# Reshaping a minibinder for a DUF3764 protein

Our target was a DUF3764 domain-containing protein from Rhodospirillales, with this sequence: MSLTAIITFEISNTYEEWEPGFYAAQPTARKAGIYDLAHGYDPENPNKCMVVVQAPSVEALQEFFNKNVEAVAASGHIIESTLISFYNV

We began from this 86-residue minibinder: SEREQTKLFLRFVLSYLGEYIEKLRERAAKSPKGTPAMRRKLDDLVREERKYAARIPRANDAQLDEIDRAVKRMGREARAIREALA

Backbone model:
């Protein structure tokens, strides 16, 4: 069973500062079965980012975020701003 | 349903935030910048995370709104401590 997650969040830096960290995390994410489908930012509020990922389960996605929480926070991701929606595929 | 989607998202973010709080507790315990006040605040945040997580399964819409506001406050407090430990 797999899912698509739509994740929005705010960053404490700029998109140009945040995006390299996102790319650097992709090999680790892929090893966890998590694949980047799309990412970007709100043109009217550039500190609001969106990523769309495919994951094997909610639990796998949760585990990935939890294990990598310090690196994700250091990249600029404001944890409490996170919104996430799950869709089965 | 929208309520069930809200429960899923809040459970996810609260657990994610809870892990961050635990990492900050470890850092505050080891850091020369870690104060007793920071450690107490982080202990309180851990207790709050557990309390709200337990409430989500049976929460109504008003209670889910309360939990959402608490997650945002807890996140701001944790971030302030992270900055103080930097």
């Amino acid at each position: 069973m797999s899912l698509t997650a739509i994740i929005t969040f705010e960053i404490s830096n700029t998109y140009e500062e945040w995006e390299p960290g996102f790319y650097a995390a992709q090999p680790t994410a892929r090893k966890a079965g998590i694949y980047d489908l799309a990412h970007g930012y709100d043109p009217e509020n550039p500190n609001k980012c969106m990523v769309v990922v495919q994951a094997p389960s909610v639990e796998a996605l949760q585990e990935f975020f939890n294990k990598n929480v310090e690196a994700v926070a250091a990249s600029g991701h404001i944890i409490e701003s996170t919104l996430i929606s799950f869709y089965n595929v | 349903s929208e309520r069930e989607q809200t429960k899923l998202f809040l459970r996810f973010v609260l657990s994610y935030l809870g892990e961050y709080i635990e990492k900050l507790r470890e850092r505050a315990a080891k850091s020369p910048k870690g104060t007793p006040a920071m450690r107490r605040k982080l202990d309180d945040l851990v207790r709050e995370e557990r309390k709200y997580a337990a409430r989500i399964p049976r929460a109504n819409d008003a209670q889910l709104d309360e939990i959402d506001r608490a997650v945002k406050r807890m996140g701001r407090e944790a971030r302030a401590i992270r900055e103080a430990l930097a």

The site combined a helical surface on the target, including L61, Q62, F65, N66 and V69, with a stretch around I79 and E80 and a strand from L83 to F86. The binder laid its first helix across it, while its third helix reached toward the target's E80. Nothing here was measured: every structure and binding effect was a computational prediction.

Each design was made by swapping binder residues in the best design so far, then compared with it.

## Design 1: R11E and S15L

Bearing R11E and S15L, the binder was predicted to bind less strongly. Its position 11 only grazed the target's Q62, whichever charge it carried. S15 had hydrogen-bonded to the target's N66, whereas leucine, unable to do so, leaned on Q62. The binder's L8 also lost the target's F86. We kept the starting design.

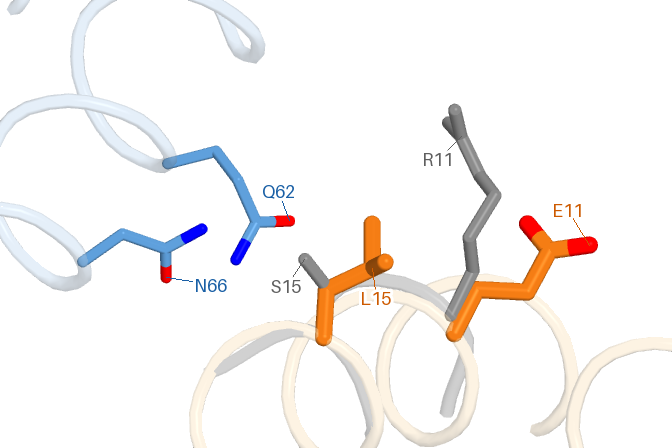
S15L and R11E near target Q62 and N66, with old side chains gray, new ones orange and target residues blue. Each close-up shows one of several predicted models, with close polar atoms joined by dashes; the description keeps to bonds found in a majority of the models.

## Design 2: Q5K and Y20A

Once Q5K and Y20A were introduced, the modelled interaction persisted essentially unaltered. Position 5 gave up a faint touch on the target's strand. Y20 had covered the target's V69, A73 and I79, which alanine largely vacated, but the binder's R82 now met A73. Perhaps the large ring was dispensable. Neither swap was kept.

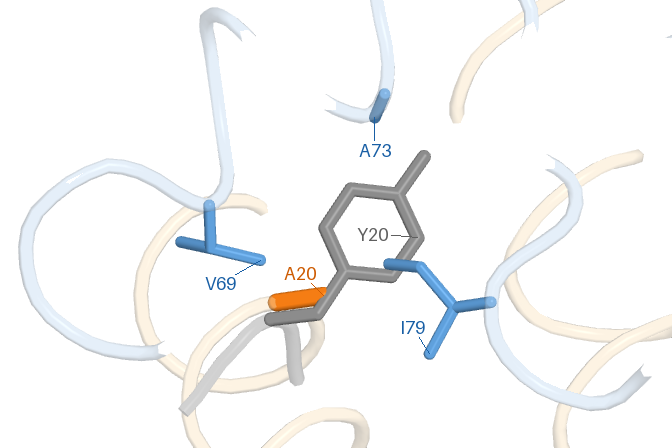
Y20A beside target V69, A73 and I79.

## Design 3: V13D and R27Y

V13D with R27Y appeared highly detrimental to predicted binding. Aspartate still lay against the target's T82, but it put a charge where valine had offered a nonpolar surface, probably at a cost in shedding water. Tyrosine, meanwhile, lost R27's salt bridge to the target's E70. Either could have mattered.

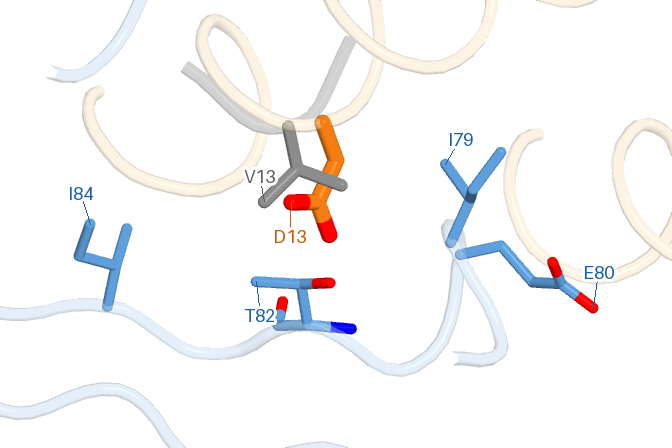
V13D among target I79, E80, T82 and I84.

## Design 4: F12S and K72F

In terms of predicted binding, F12S with K72F was a long step backward. F12 had nestled among the target's L61, Q62, F65, I84 and F86, while K72 only brushed its E80. The variant could not be placed reliably on the target, so we had no new contacts to read, though serine could hardly fill the ring's space.

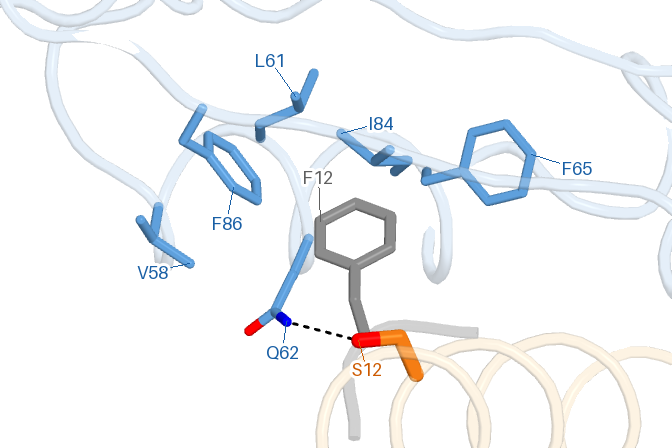
F12S with target V58, L61, Q62, F65, I84 and F86.

## Design 5: G75N and R82E

In the G75N and R82E variant, computed recognition of the target was far poorer. Both positions lay on the third helix, G75 just reaching the target's E80 and R82 its A73 and A74. Again the binding arrangement was uncertain. Crowding or charge repulsion was conceivable, but such light contacts did not explain the loss.

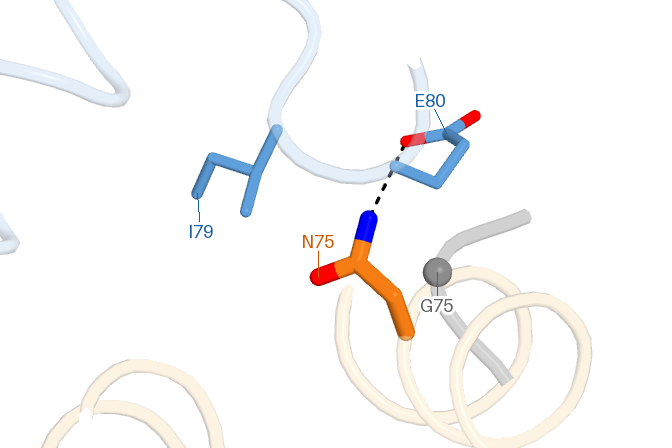
G75N near target I79 and E80.

## Design 6: F12Q and V13A

Carrying F12Q and V13A, the binder was expected to hold the target less tightly. Polar glutamine abandoned the phenylalanine's hydrophobic pocket and only skimmed the target's L83 and I84. Alanine touched the target's E80 instead of T82, and the binder's S15 lost its hydrogen bond. Removing neighboring nonpolar groups seemed to unsettle the helix's fit.

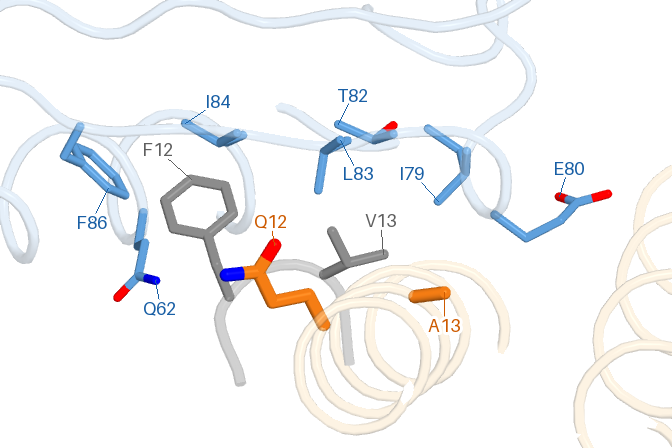
F12Q and V13A with target Q62, I79, E80, T82, I84 and F86.

## Design 7: L17M and K72S

With L17M and K72S in place, the modelled interaction weakened sharply. Methionine rested on the target's I79 as leucine had, and serine remained at the fringe of its E80 as lysine had. The contacts left this large drop unexplained.

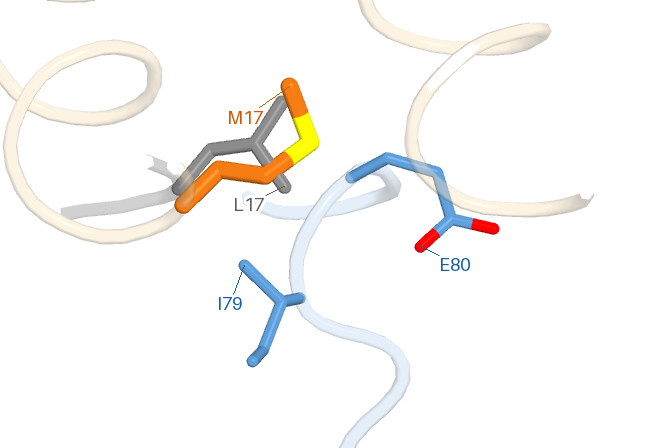
L17M beside target I79 and E80.

## Design 8: Y16L and E19S

Y16L with E19S appeared beneficial to predicted binding. Leucine kept the tyrosine's contacts with the target's F65, V69 and I79, a greasy patch plausibly suited to a compact aliphatic group. Serine preserved the glutamate's contacts with N66 and V69 and added a hydrogen bond to N66. The binder's K72 also settled against the target's E80. We could not divide the credit, and both swaps were carried forward in the new best design so far.

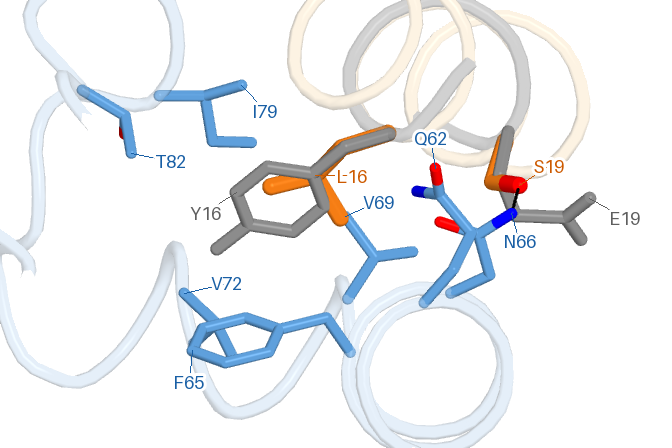
Y16L and E19S with target Q62, F65, N66, V69 and I79.

## Design 9: F12Y and K23M

For predicted binding, F12Y with K23M was a major setback. Tyrosine kept the ring's contacts, reached the target's V58 and hydrogen-bonded to the backbone of L61 and Q62. Methionine stayed against the target's E70, without lysine's complementary charge, while the binder's R27 formed a salt bridge there. The binder's S19 lost its hydrogen bond. Burying a hydroxyl may have been costly, but the contacts gave no clear answer.

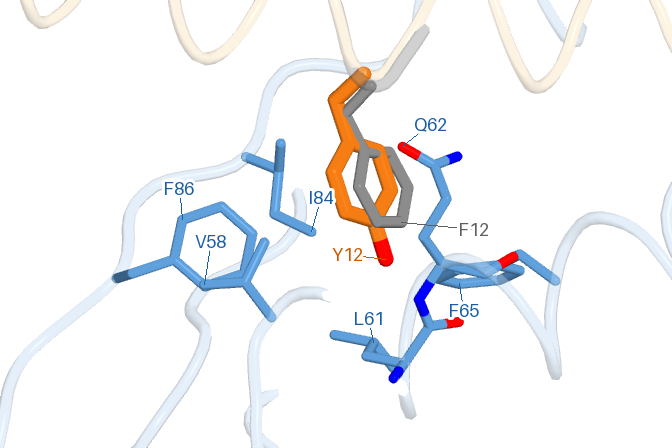
F12Y among target V58, L61, Q62, F65, I84 and F86.

## Design 10: F12K and R79N

The F12K and R79N variant was predicted to recognize the target much more poorly. Lysine retained the backbone hydrogen bond to the target's Q62 but nestled only against F86, its charge presumably unwelcome in the pocket. Asparagine reduced R79's salt bridge with the target's E80 to a hydrogen bond. The binder shifted, and its V13 and L16 lost contacts.

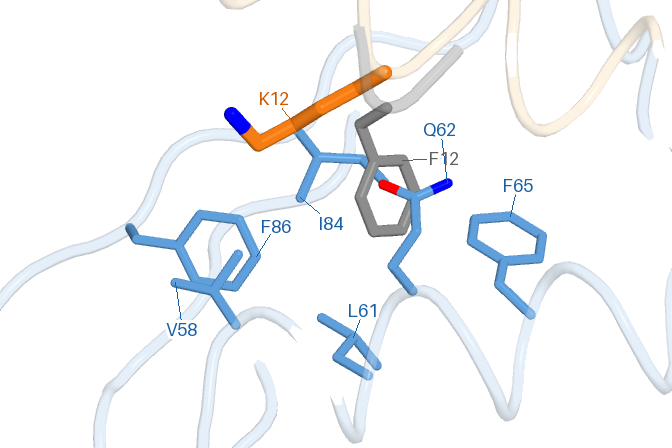
F12K facing target L61, Q62, F65, I84 and F86.

## Design 11: F12L and S15Y

Bearing F12L and S15Y, the binder bound far less strongly in the prediction. Leucine reached the target's V58, Q62, I84 and F86 but missed L61 and F65, suggesting that hydrophobicity alone was insufficient. Bulky tyrosine lay across the target's Q62 and N66 without the serine's hydrogen bond.

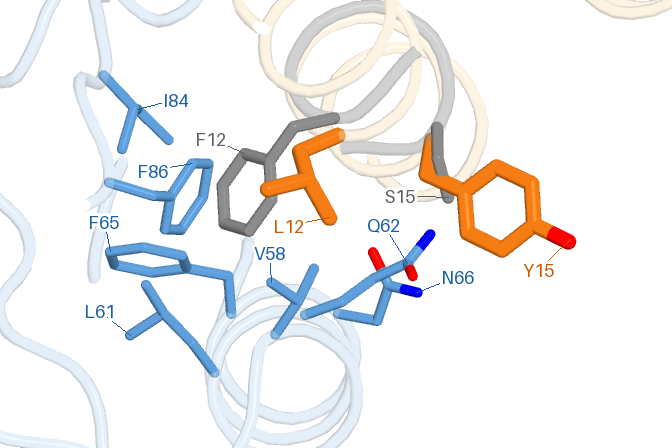
F12L and S15Y with target L61, Q62, F65, N66, I84 and F86.

## Design 12: R11E and I81V

Once R11E and I81V were introduced, the computed interaction stayed about the same. Position 11 still only grazed the target's Q62, and position 81, on the third helix, had no lasting target contact either way. This hinted that S15L was the costlier swap in design 1, although the backgrounds differed. We kept design 8.

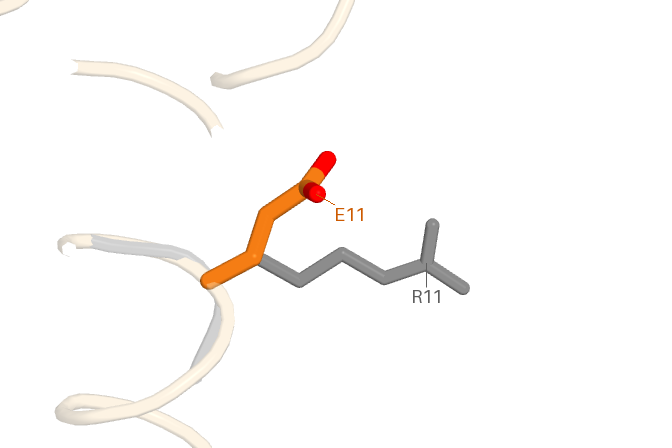
R11E, with no target residue close enough to be drawn.

## Design 13: F9H and R79S

F9H with R79S appeared inconsequential for predicted binding. F9 had lain on the target's L83 and I84, and histidine kept only L83. Serine gave up the salt bridge to the target's E80. Apparently neither the phenylalanine nor that charge pair was essential, but with no gain, neither swap was kept.

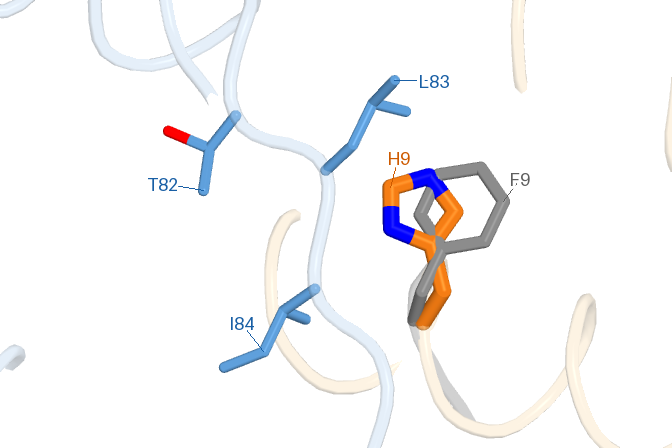
F9H beside target T82, L83 and I84.

## Design 14: F12I and S15E

In terms of modelled binding, F12I with S15E fell far behind the best design so far. Branched isoleucine held only Q62 and F86 of the target's pocket. Glutamate hydrogen-bonded to the target's Q62 and N66, and the binder's R11 also bonded to Q62. These extra polar links seemingly could not compensate for a poorly filled pocket.

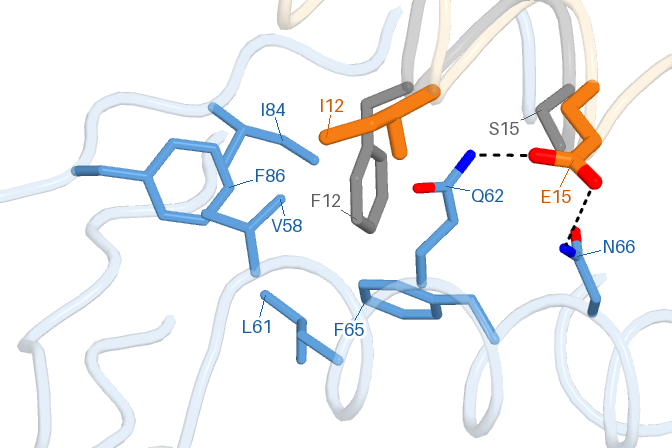
F12I and S15E with target L61, Q62, F65, N66, I84 and F86.

## Design 15: F12H and R79K

In the F12H and R79K variant, predicted recognition was poorer. Histidine hydrogen-bonded to the target's Q62 and touched F86, but its smaller, more polar ring lost L61, F65 and I84. Lysine, though still positive, did not sustain the salt bridge to the target's E80. Since design 13 had tolerated losing that bridge, position 12 was the likelier cause.

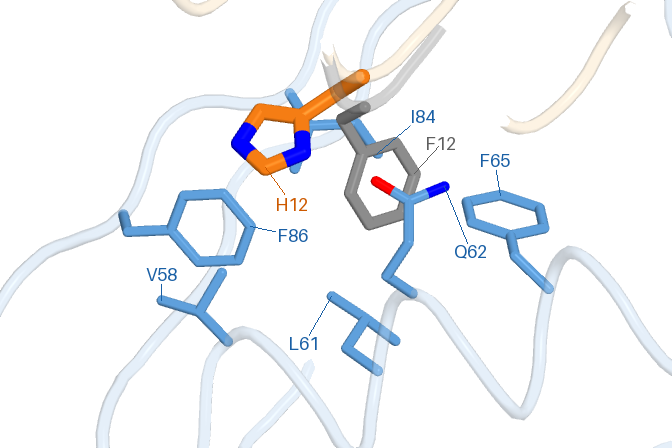
F12H among target L61, Q62, F65, I84 and F86.

## Design 16: R11H and R82K

With R11H and R82K, the binder was expected to bind about as strongly as before. Histidine, like arginine, only skimmed the target's Q62. Lysine kept the positive charge at position 82 and lost just a faint touch on the target's A74. Both swaps were peripheral, and neither was kept.

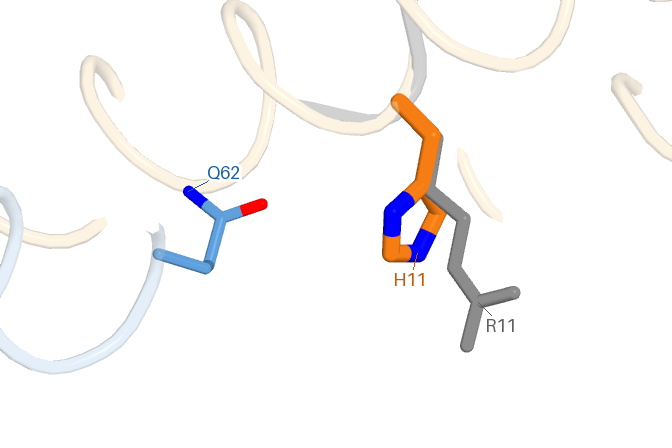
R11H near target Q62.

## Design 17: F9S and Y20L

Once F9S and Y20L were introduced, the modelled interaction strengthened. Serine left the target's L83 but stayed against I84 and hydrogen-bonded to its backbone. The binder's Q5 also bonded to the backbone of the target's F86, so small polar groups seemed to suit this strand.

Leucine kept the tyrosine's hold on the target's V69 and I79, while the binder's R82 took over A73 and its V13 reached I79. Shedding the rings may have let the helix sit more snugly. Both swaps were carried forward together in the new best design so far.

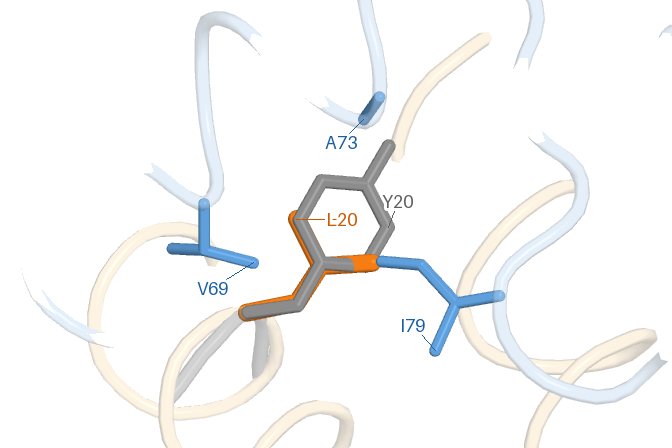
Y20L beside target V69, A73 and I79.

## Design 18: F12S and K72P

F12S with K72P appeared severely detrimental to computed binding. Serine hydrogen-bonded to the target's Q62 but left the hydrophobic pocket empty. Proline loosened the lysine's contact with the target's E80 and may have distorted the third helix. The binder's V13 also lost the target's I79 and T82.

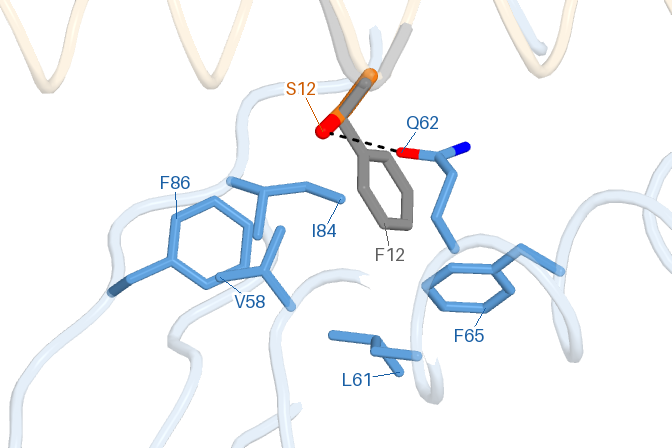
F12S facing target L61, Q62, F65, I84 and F86.

## Design 19: Q5H and V13Y

As for predicted binding, Q5H with V13Y was a step backward. Histidine lost the glutamine's hydrogen bond to the backbone of the target's F86. Tyrosine kept the target's T82 but traded I79 for E80, and the binder's L17 and L20 lost contacts with I79 and V69, respectively. The bulkier side chain may have propped the helix away.

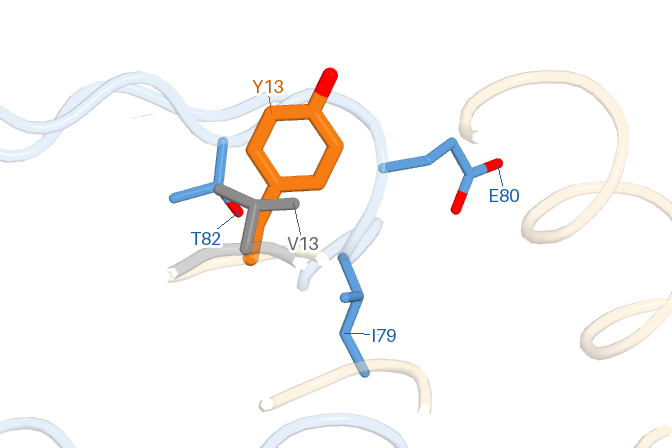
V13Y with target I79, E80 and T82.

## The final design and what the target wants

The overall best was design 17, carrying F9S, Y16L, E19S and Y20L. It was predicted to bind far better than the start, with a confidently modelled interface.

Its sequence was: SEREQTKLSLRFVLSLLGSLIEKLRERAAKSPKGTPAMRRKLDDLVREERKYAARIPRANDAQLDEIDRAVKRMGREARAIREALA

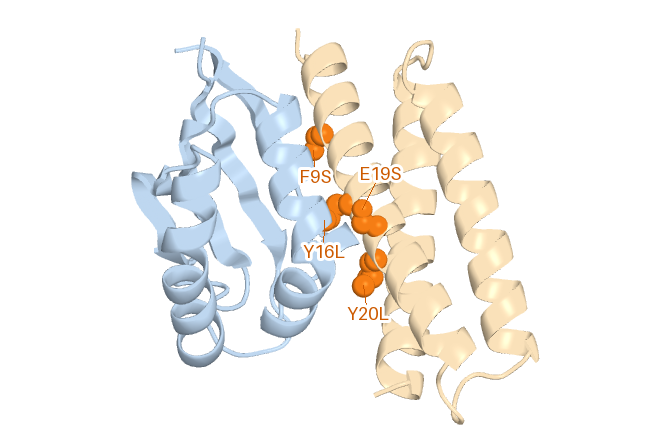
The final complex, with the target pale blue, the binder pale orange and side chains changed from the start as orange spheres.

Because swaps always came in pairs, the lessons for single positions were inferences. Above all, the predictions favored phenylalanine at binder position 12, between the target's L61, Q62, F65, I84 and F86. Every design replacing it fared worse, whether the newcomer was polar, charged, aliphatic or even tyrosine.

Next, they favored compact nonpolar side chains at binder positions 13, 16, 17 and 20, valine followed by leucines, covering the target's F65, V69, I79 and T82. Around those, they favored small hydrogen-bonding groups: binder S15 and S19 toward the target's N66, and Q5 and S9 toward the strand's backbone. Binder positions 11 and 81 seemed tolerant, and the salt bridge from position 79 optional.

Beyond preserving the binder's F12, the predictions argued for avoiding charge or a marked size change at position 13 and bulk at position 15, and for caution at K72 and G75. Additional hydrogen bonds never rescued a design that had lost that phenylalanine.